Recognition of a DUF2158 domain-containing protein by an antibody Fv

The starting design was an antibody Fv of 231 residues, modelled against a DUF2158 domain-containing protein from Pseudomonadota, possibly one domain of the full protein.

Target: MGIRENFKVGSKVVLNSGGPVMTVKSVESTPLSVRYWCQWFAGKKLEQGQFPQDSLEPVPEAGE

Starting design: VH: QVQLVQSGAEVKKPGSSVKVSCKSSGGSIGNVVISWVRQAPGQGLDWMGGIIPGSDNIAYAQKFQGRVTISADIFSNTAYMELNSLTSEDTAVYFCARLELGPSGEVSYVWGQGTTVTVSS VL: QSALTQPPAVSGTPGQRVTISCSGSDSTIGDNSVNWYQQFPGTAPKLLIYSNNRRPSVVPDRFSGSKSGTSASLAISGLQSEDEAEYYCAAVDDSLQDEVFGGGTQLTVL

Here is the predicted structure of the unmutated complex.
Amino acid sequence: MGIRENFKVGSKVVLNSGGPVMTVKSVESTPLSVRYWCQWFAGKKLEQGQFPQDSLEPVPEAGE
Amino acid sequence: QVQLVQSGAEVKKPGSSVKVSCKSSGGSIGNVVISWVRQAPGQGLDWMGGIIPGSDNIAYAQKFQGRVTISADIFSNTAYMELNSLTSEDTAVYFCARLELGPSGEVSYVWGQGTTVTVSS
Amino acid sequence: QSALTQPPAVSGTPGQRVTISCSGSDSTIGDNSVNWYQQFPGTAPKLLIYSNNRRPSVVPDRFSGSKSGTSASLAISGLQSEDEAEYYCAAVDDSLQDEVFGGGTQLTVL
Repeated sequence: MGIRENFKVGSKVVLNSGGPVMTVKSVESTPLSVRYWCQWFAGKKLEQGQFPQDSLEPVPEAGE
Repeated sequence: QVQLVQSGAEVKKPGSSVKVSCKSSGGSIGNVVISWVRQAPGQGLDWMGGIIPGSDNIAYAQKFQGRVTISADIFSNTAYMELNSLTSEDTAVYFCARLELGPSGEVSYVWGQGTTVTVSS
Repeated sequence: QSALTQPPAVSGTPGQRVTISCSGSDSTIGDNSVNWYQQFPGTAPKLLIYSNNRRPSVVPDRFSGSKSGTSASLAISGLQSEDEAEYYCAAVDDSLQDEVFGGGTQLTVL
């Protein structure tokens, strides 16, 4: 079972545990792992962090 | 700044094995990807496999499956690649590389200097 | 035949803009991020572009990358003699679960 990129640059994602909607800025992909550099606003402050693929899920669509 | 220093050049006979080391200075290898890439004379780059040492997660390129063993020792901060059943087609420069994260989240790969392995009878 | 196809050579004159193409498939460039590497003779490769179009801070902004469909492109503007090198594209190939490199493109600055 291989690892593949679930999200693209520009995708909206959220941590599996919840929290703010984040935007994927860049993707680091190898056959062993996929990691995402994400940005989000905490109020007016731009925050960023790197997250492994398994910690992220897509943002639910508004109006489902 | 992280550096990768590889073991010295090797001359090997067909049928033998070679084990190349890749020592990281300036940062632990435990939670990074260490990749192995080789380049035959006048040829392009050829991915061999990689390891995440802390999780012992290892991947091998299909071309080398069964002949290559990749390992690491976190205490010595060193990764290893061993290639068995050598032929003259394995004459190449062997590189290791690791992911380097900058302070603003930019990405770069840090590469070792390369290890020349010559296979001749 | 490489899973990623690059022209074997391109050339340009100082000050010009050159592009280097990289053609793949859905399982490579289509579904996965593209990196570009620069390599001078006798040295290790150097990451030039990652995540299709991102540039490490040490790389001059005259280098840029793009991706469309199953193809990627590296552009070098304001070409300099120091840019004469071999250039490789790379991506994960989902069908193999390997990282694959293009065959390389030798850039000559005339």

All structures and binding effects described here were computed, and none was measured in a laboratory. Numbering is sequential along each chain. Binder residues carry the prefix VH or VL, and unprefixed residues belong to the target.

The Fv sat across a target strand and the loop following it. Loop residue Pro31 lay against VH Trp47, VL Val92 and VL Glu99, while Leu32 met VH Ile52 and VH Ala59 and formed a backbone hydrogen bond with VH Asn57. From CDR-H3, VH Leu101 reached Gln50 and VH Val107 reached Glu28. VL Ser51 and VL Arg54 hydrogen-bonded to the strand backbone. Near the target's N-terminus, VL Ser33 bonded to Glu5, VL Gln97 bonded to the Ile3 backbone, and VL Asp94 formed a salt bridge with Arg4.

In each round, a script made replacements in the best design so far, called the parent. They were carried forward only if the variant was predicted to bind better.

Round 1. With VL Ser33→Gly and VL Arg54→Lys applied, predicted binding to the target was reduced. Glycine removed the hydroxyl that had bonded to Glu5, and lysine may not have reproduced the arginine's bond to the Lys25 backbone. The variant could not be placed reliably, so these explanations are inferences from the parent.

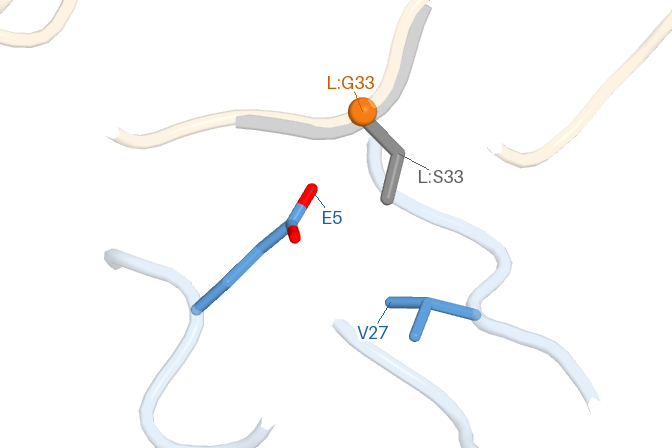
VL Ser33→Gly laid onto the parent's pose near Glu5 and Val27, with the old side chain gray, the new one orange and target residues blue. These views use one predicted model apiece and draw its polar contacts as dashes; the text counts only contacts that most of the models share.

Round 2. For the VH Gly50→Phe and VH Leu101→Glu variant, predicted affinity relative to the parent fell. No dependable pose emerged. A ring may have crowded Leu32, which the glycine had only grazed, and glutamate exchanged a nonpolar contact with Gln50 for a negative charge near Glu28.

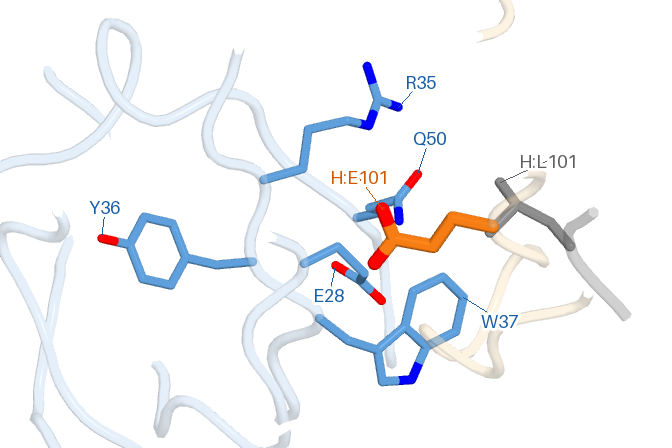
VH Leu101→Glu laid onto the parent's pose, with Glu28, Arg35, Trp37 and Gln50.

Round 3. The variant carrying VH Gly105→Arg and VL Asn32→Glu had lower computed affinity than the parent. Its placement was uncertain. VL Asn32 had rested against Glu5, so glutamate there plausibly met repulsion, while arginine brought a long, charged chain to a position that had just brushed Trp37.

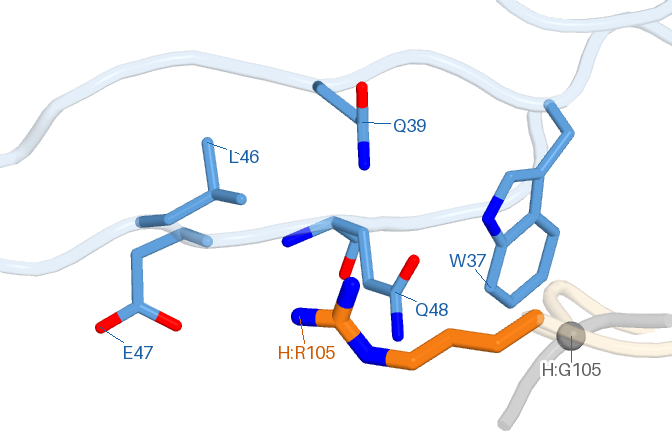
VH Gly105→Arg laid onto the parent's pose, with Trp37, Gln39 and Gln48.

Round 4. With VH Leu101→Tyr, VL Ser33→Gly and VL Glu99→Arg applied, binding was predicted to weaken. The replacements disturbed contacts with Gln50, Glu5 and Pro31 at once. Without a trustworthy model of the complex, the tyrosine's effect could not be separated from the lost hydroxyl or the reversed charge.

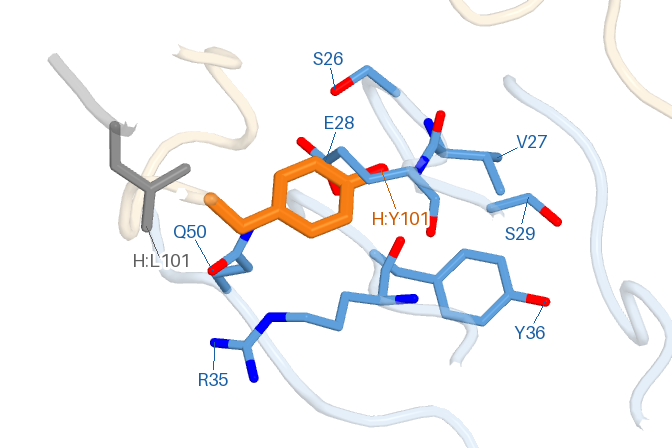
VH Leu101→Tyr laid onto the parent's pose, with Glu28, Arg35 and Gln50.

Round 5. For the VL Ser33→Asn and VL Gln97→Glu variant, modelled affinity dropped below the parent's. The pose was unresolved. Asparagine can hydrogen-bond but needs more room than serine, and glutamate lacks the amide donor that had probably engaged the Ile3 backbone.

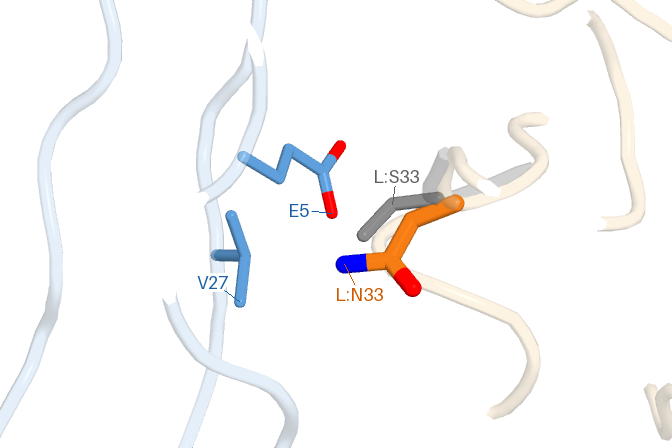
VL Ser33→Asn laid onto the parent's pose, with Glu5 and Val27.

Round 6. The variant with VL Ser33→Tyr and VL Asp98→Gly had lower predicted affinity than the parent. It too lacked a reliable pose. Tyrosine holds its hydroxyl much farther out than the serine that had bonded to Glu5. VL Asp98 had scarcely met Pro31, but glycine could have loosened CDR-L3.

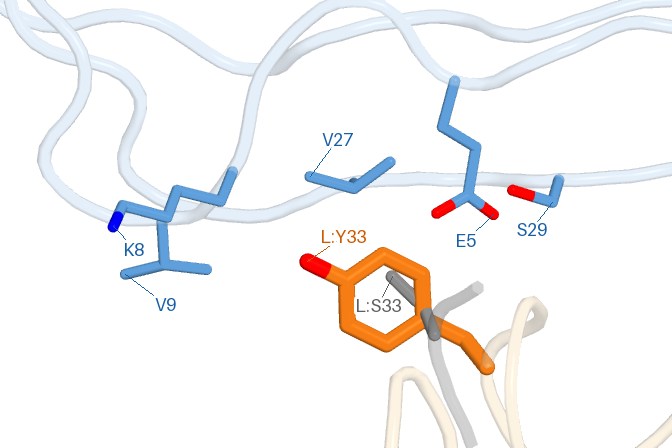
VL Ser33→Tyr, with Glu5, Lys8, Val27 and Ser29.

Round 7. With VH Leu101→Val and VL Asp31→Lys applied, predicted binding was roughly maintained. Valine kept the contact with Gln50 and added one with Trp37. The lysine, replacing a residue that had lightly touched Glu5, stood near the like charge of Arg4. A gain and a penalty may have cancelled, and the parent was retained.

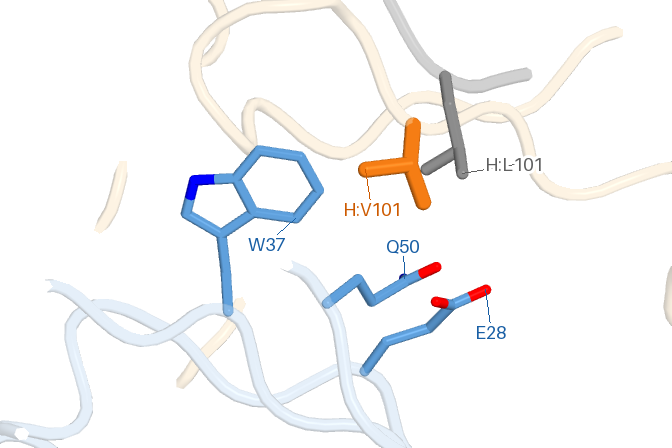
VH Leu101→Val, with Glu28, Trp37 and Gln50.

Round 8. For the variant with VH Gly50→Met, VH Leu101→Lys and VL Asp98→Trp, computed affinity relative to the parent fell. No convincing complex was obtained. Methionine and tryptophan added bulk near Leu32 and Pro31, and lysine put a charge where leucine had met Gln50. Any of these could have been responsible.

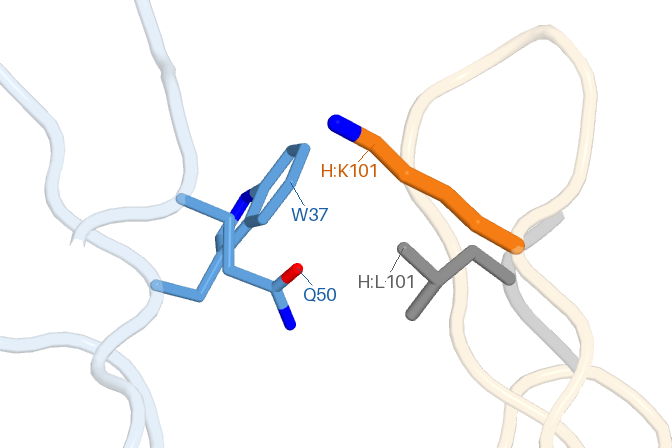
VH Leu101→Lys laid onto the parent's pose, with Trp37 and Gln50.

Round 9. The variant combining VH Ala59→Glu, VL Asp31→Thr and VL Ser33→Asp had lower expected affinity than the parent. Its contacts could not be established. Glutamate probably suited the nonpolar Leu32 less well than alanine, and aspartate set a negative charge against Glu5. The threonine altered only a marginal contact.

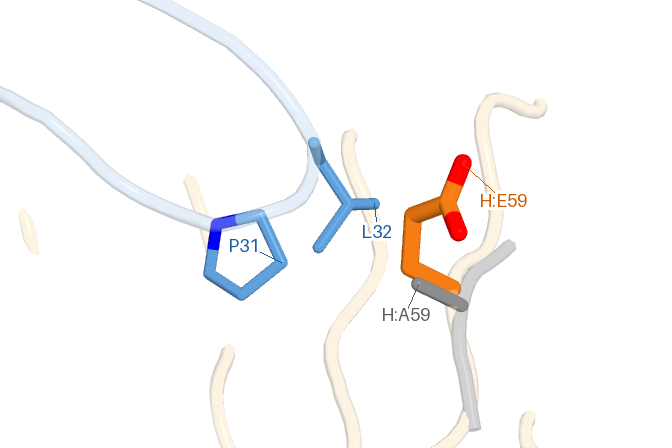
VH Ala59→Glu laid onto the parent's pose, with Pro31 and Leu32.

Round 10. With VL Gln97→Phe and VL Glu99→Val applied, modelled binding was reduced. The pose was again doubtful. Phenylalanine could not supply a side-chain hydrogen bond to Ile3, and the shorter, branched valine may have fitted Pro31 less well than glutamate.

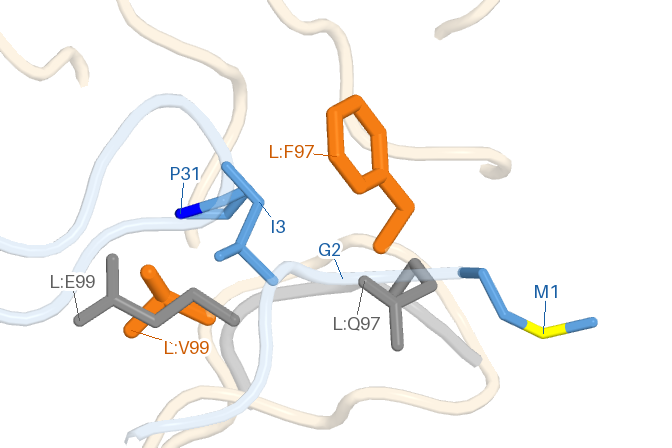
VL Gln97→Phe and VL Glu99→Val, with Met1, Gly2, Ile3 and Pro31.

Round 11. For the VH Gly50→Val and VL Ser33→Glu variant, predicted affinity declined from the parent's. Although no firm placement was found, the likely liabilities were familiar: added bulk beside Leu32, and a carboxylate facing Glu5 in place of a hydrogen-bonding hydroxyl.

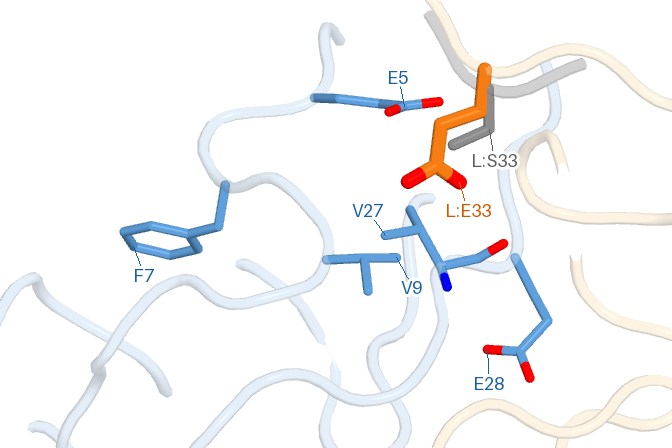
VL Ser33→Glu laid onto the parent's pose, with Glu5, Val27 and Glu28.

Round 12. The variant carrying VH Leu101→Phe, VH Ser104→Ile and VL Asp94→Trp had far higher predicted affinity than the parent. Where leucine had met only Gln50, phenylalanine also lay against Glu28, Arg35 and Trp37, a surface of long side chains and an indole well suited to a flat ring. The isoleucine, like the serine before it, stayed peripheral. The new tryptophan gave up the salt bridge but still lay against Arg4, and its backbone bonded to that of Gly2. Their separate contributions were unknown, and all three passed into the new parent.

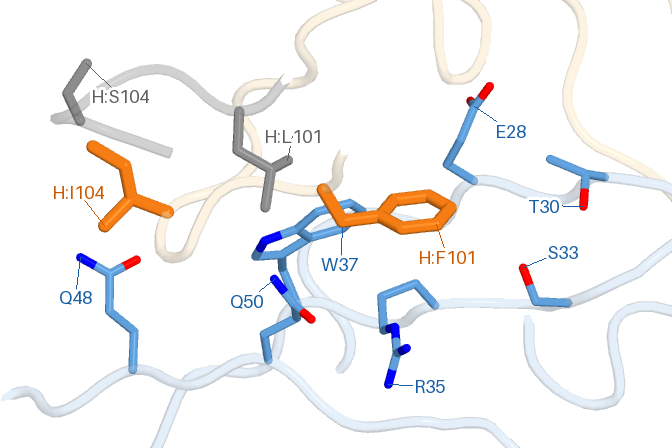
VH Leu101→Phe and VH Ser104→Ile, with the old binder laid onto the new pose beside Glu28, Arg35, Trp37, Gln48 and Gln50.

Round 13. With VH Pro103→Val and VL Asp98→Glu applied, binding was predicted to remain about the same. Neither residue at VH 103 held a steady contact, and both acids at VL 98 only skimmed Pro31. Neither replacement was kept.

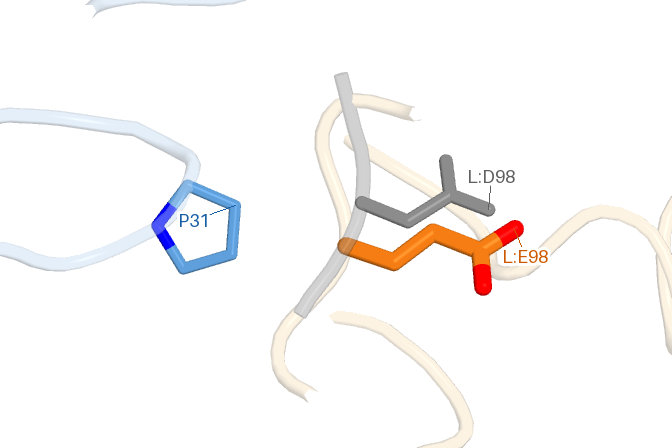
VL Asp98→Glu, with Pro31.

Round 14. For the VH Val107→Ile and VL Gly30→Ala variant, computed affinity relative to the parent rose. In this parent the valine only grazed Trp37, whereas isoleucine, larger by one carbon, settled against it. Neither residue at VL 30 had a persistent contact, though alanine might have steadied its loop. Both replacements were carried forward.

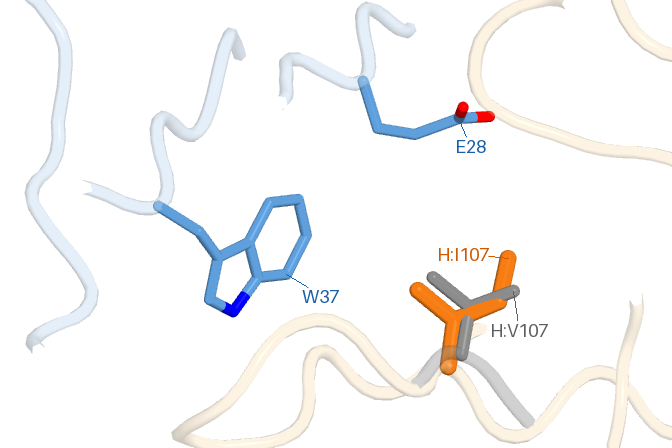
VH Val107→Ile, with Glu28 and Trp37.

Round 15. The variant with VH Gly105→Leu and VL Asp98→Glu had higher modelled affinity than the parent. Glycine had hardly reached Trp37, but leucine lay against both Trp37 and Gln48 and bonded to Trp37 through its backbone. The glutamate remained marginal at Pro31, as in round 13, making leucine the likelier contributor, although it was not tested alone. Both were adopted.

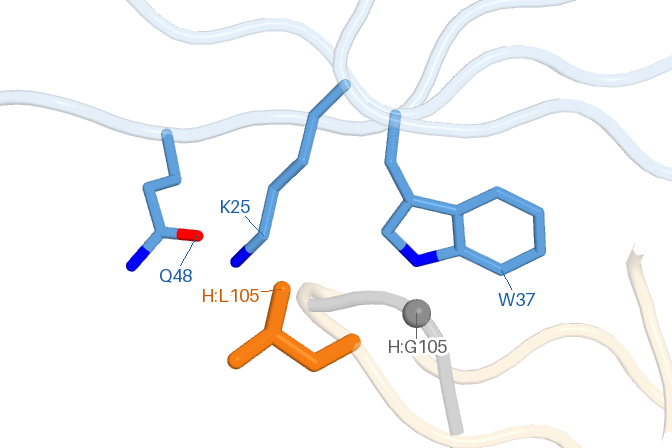
VH Gly105→Leu, with Lys25, Trp37 and Gln48.

Round 16. With VL Ser33→Thr and VL Ser51→Asn applied, predicted binding was reduced. By now VL Ser33 bonded to both Glu5 and Ser29, and threonine kept only Glu5. Asparagine preserved the bond to the Val27 backbone and touched Val9 and Ser26, but lost the bonds to Glu28. Despite new VH contacts elsewhere, VH Leu105 lost its bond to Trp37 and VH Ile107 its contact there, suggesting that the Fv had shifted.

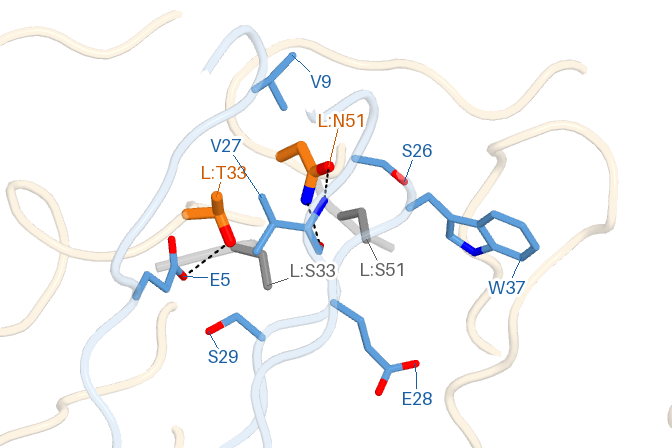
VL Ser33→Thr and VL Ser51→Asn, with Glu5, Val27, Glu28 and Ser29.

Round 17. For the VH Leu99→Asn and VL Ser33→Thr variant, expected affinity fell relative to the parent. Asparagine gained a hydrogen bond to Glu28 where leucine had merely brushed Thr30. Threonine, however, again lost the Ser29 bonds, and VH Phe101 parted from Glu28 and Trp37. The contacts gained apparently did not compensate.

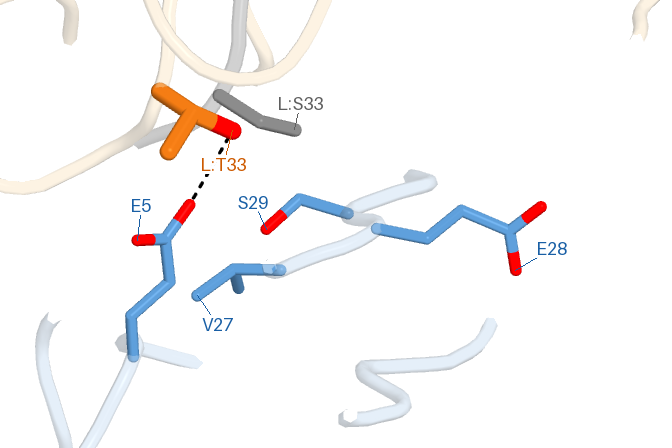
VL Ser33→Thr, with Glu5, Val27, Glu28 and Ser29.

Round 18. The variant combining VH Leu105→Gly, VL Ser33→Thr and VL Glu99→Gln had lower predicted affinity than the parent. Glycine surrendered the Trp37 and Gln48 contacts, bonding instead to Ser26 through its backbone, while glutamine preserved the contact with Pro31. Threonine once more failed to engage Ser29, perhaps because its extra methyl group disturbed the local fit.

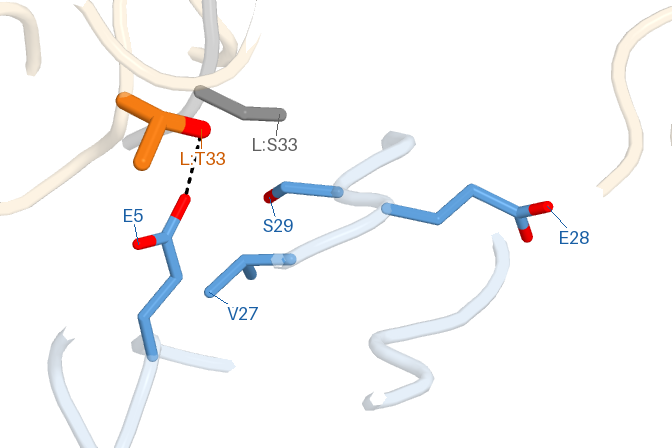
VL Ser33→Thr, with Glu5, Val27, Glu28 and Ser29.

The best design overall was that of round 15. It differed from the start by VH Leu101→Phe, Ser104→Ile, Gly105→Leu and Val107→Ile, and by VL Gly30→Ala, Asp94→Trp and Asp98→Glu. It was predicted to bind far better than the starting design, with moderate confidence in the modelled interface.

Final design: VH: QVQLVQSGAEVKKPGSSVKVSCKSSGGSIGNVVISWVRQAPGQGLDWMGGIIPGSDNIAYAQKFQGRVTISADIFSNTAYMELNSLTSEDTAVYFCARLEFGPILEISYVWGQGTTVTVSS VL: QSALTQPPAVSGTPGQRVTISCSGSDSTIADNSVNWYQQFPGTAPKLLIYSNNRRPSVVPDRFSGSKSGTSASLAISGLQSEDEAEYYCAAVDWSLQEEVFGGGTQLTVL

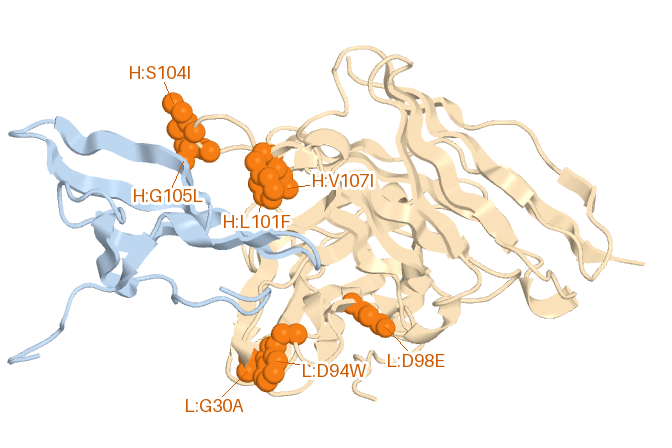
The whole final complex, with the target pale blue, the binder pale orange and side chains that differ from the start as orange spheres.

The predictions favored nonpolar CDR-H3 side chains around Trp37: phenylalanine at VH 101, leucine at VH 105 and isoleucine at VH 107. Variants with charged residues at VH 101 or 105 fared worse, as did the one with tyrosine at VH 101. Because replacements always came in groups, these preferences remained inferences.

Along Val27 to Ser29, the models favored small hydrogen-bonding residues, notably the serines at VL 33 and VL 51, supported by VL Asn32 and VL Asn35. Every variant that replaced VL Ser33 was predicted to bind less well, even with threonine. Near the target's N-terminus, the best design placed VL Trp94 against Arg4 and paired VL Asp31 with Arg4 and Lys8.

Pro31 and Leu32 remained enclosed by VH Trp47, VH Ile52, VH Asn57, VH Ala59, VL Val92 and VL Glu99. The predictions favored leaving this arrangement intact, and argued against bulk at VH 50, a charge at VH 59, and acidic residues at VL 32 or VL 33 facing Glu5.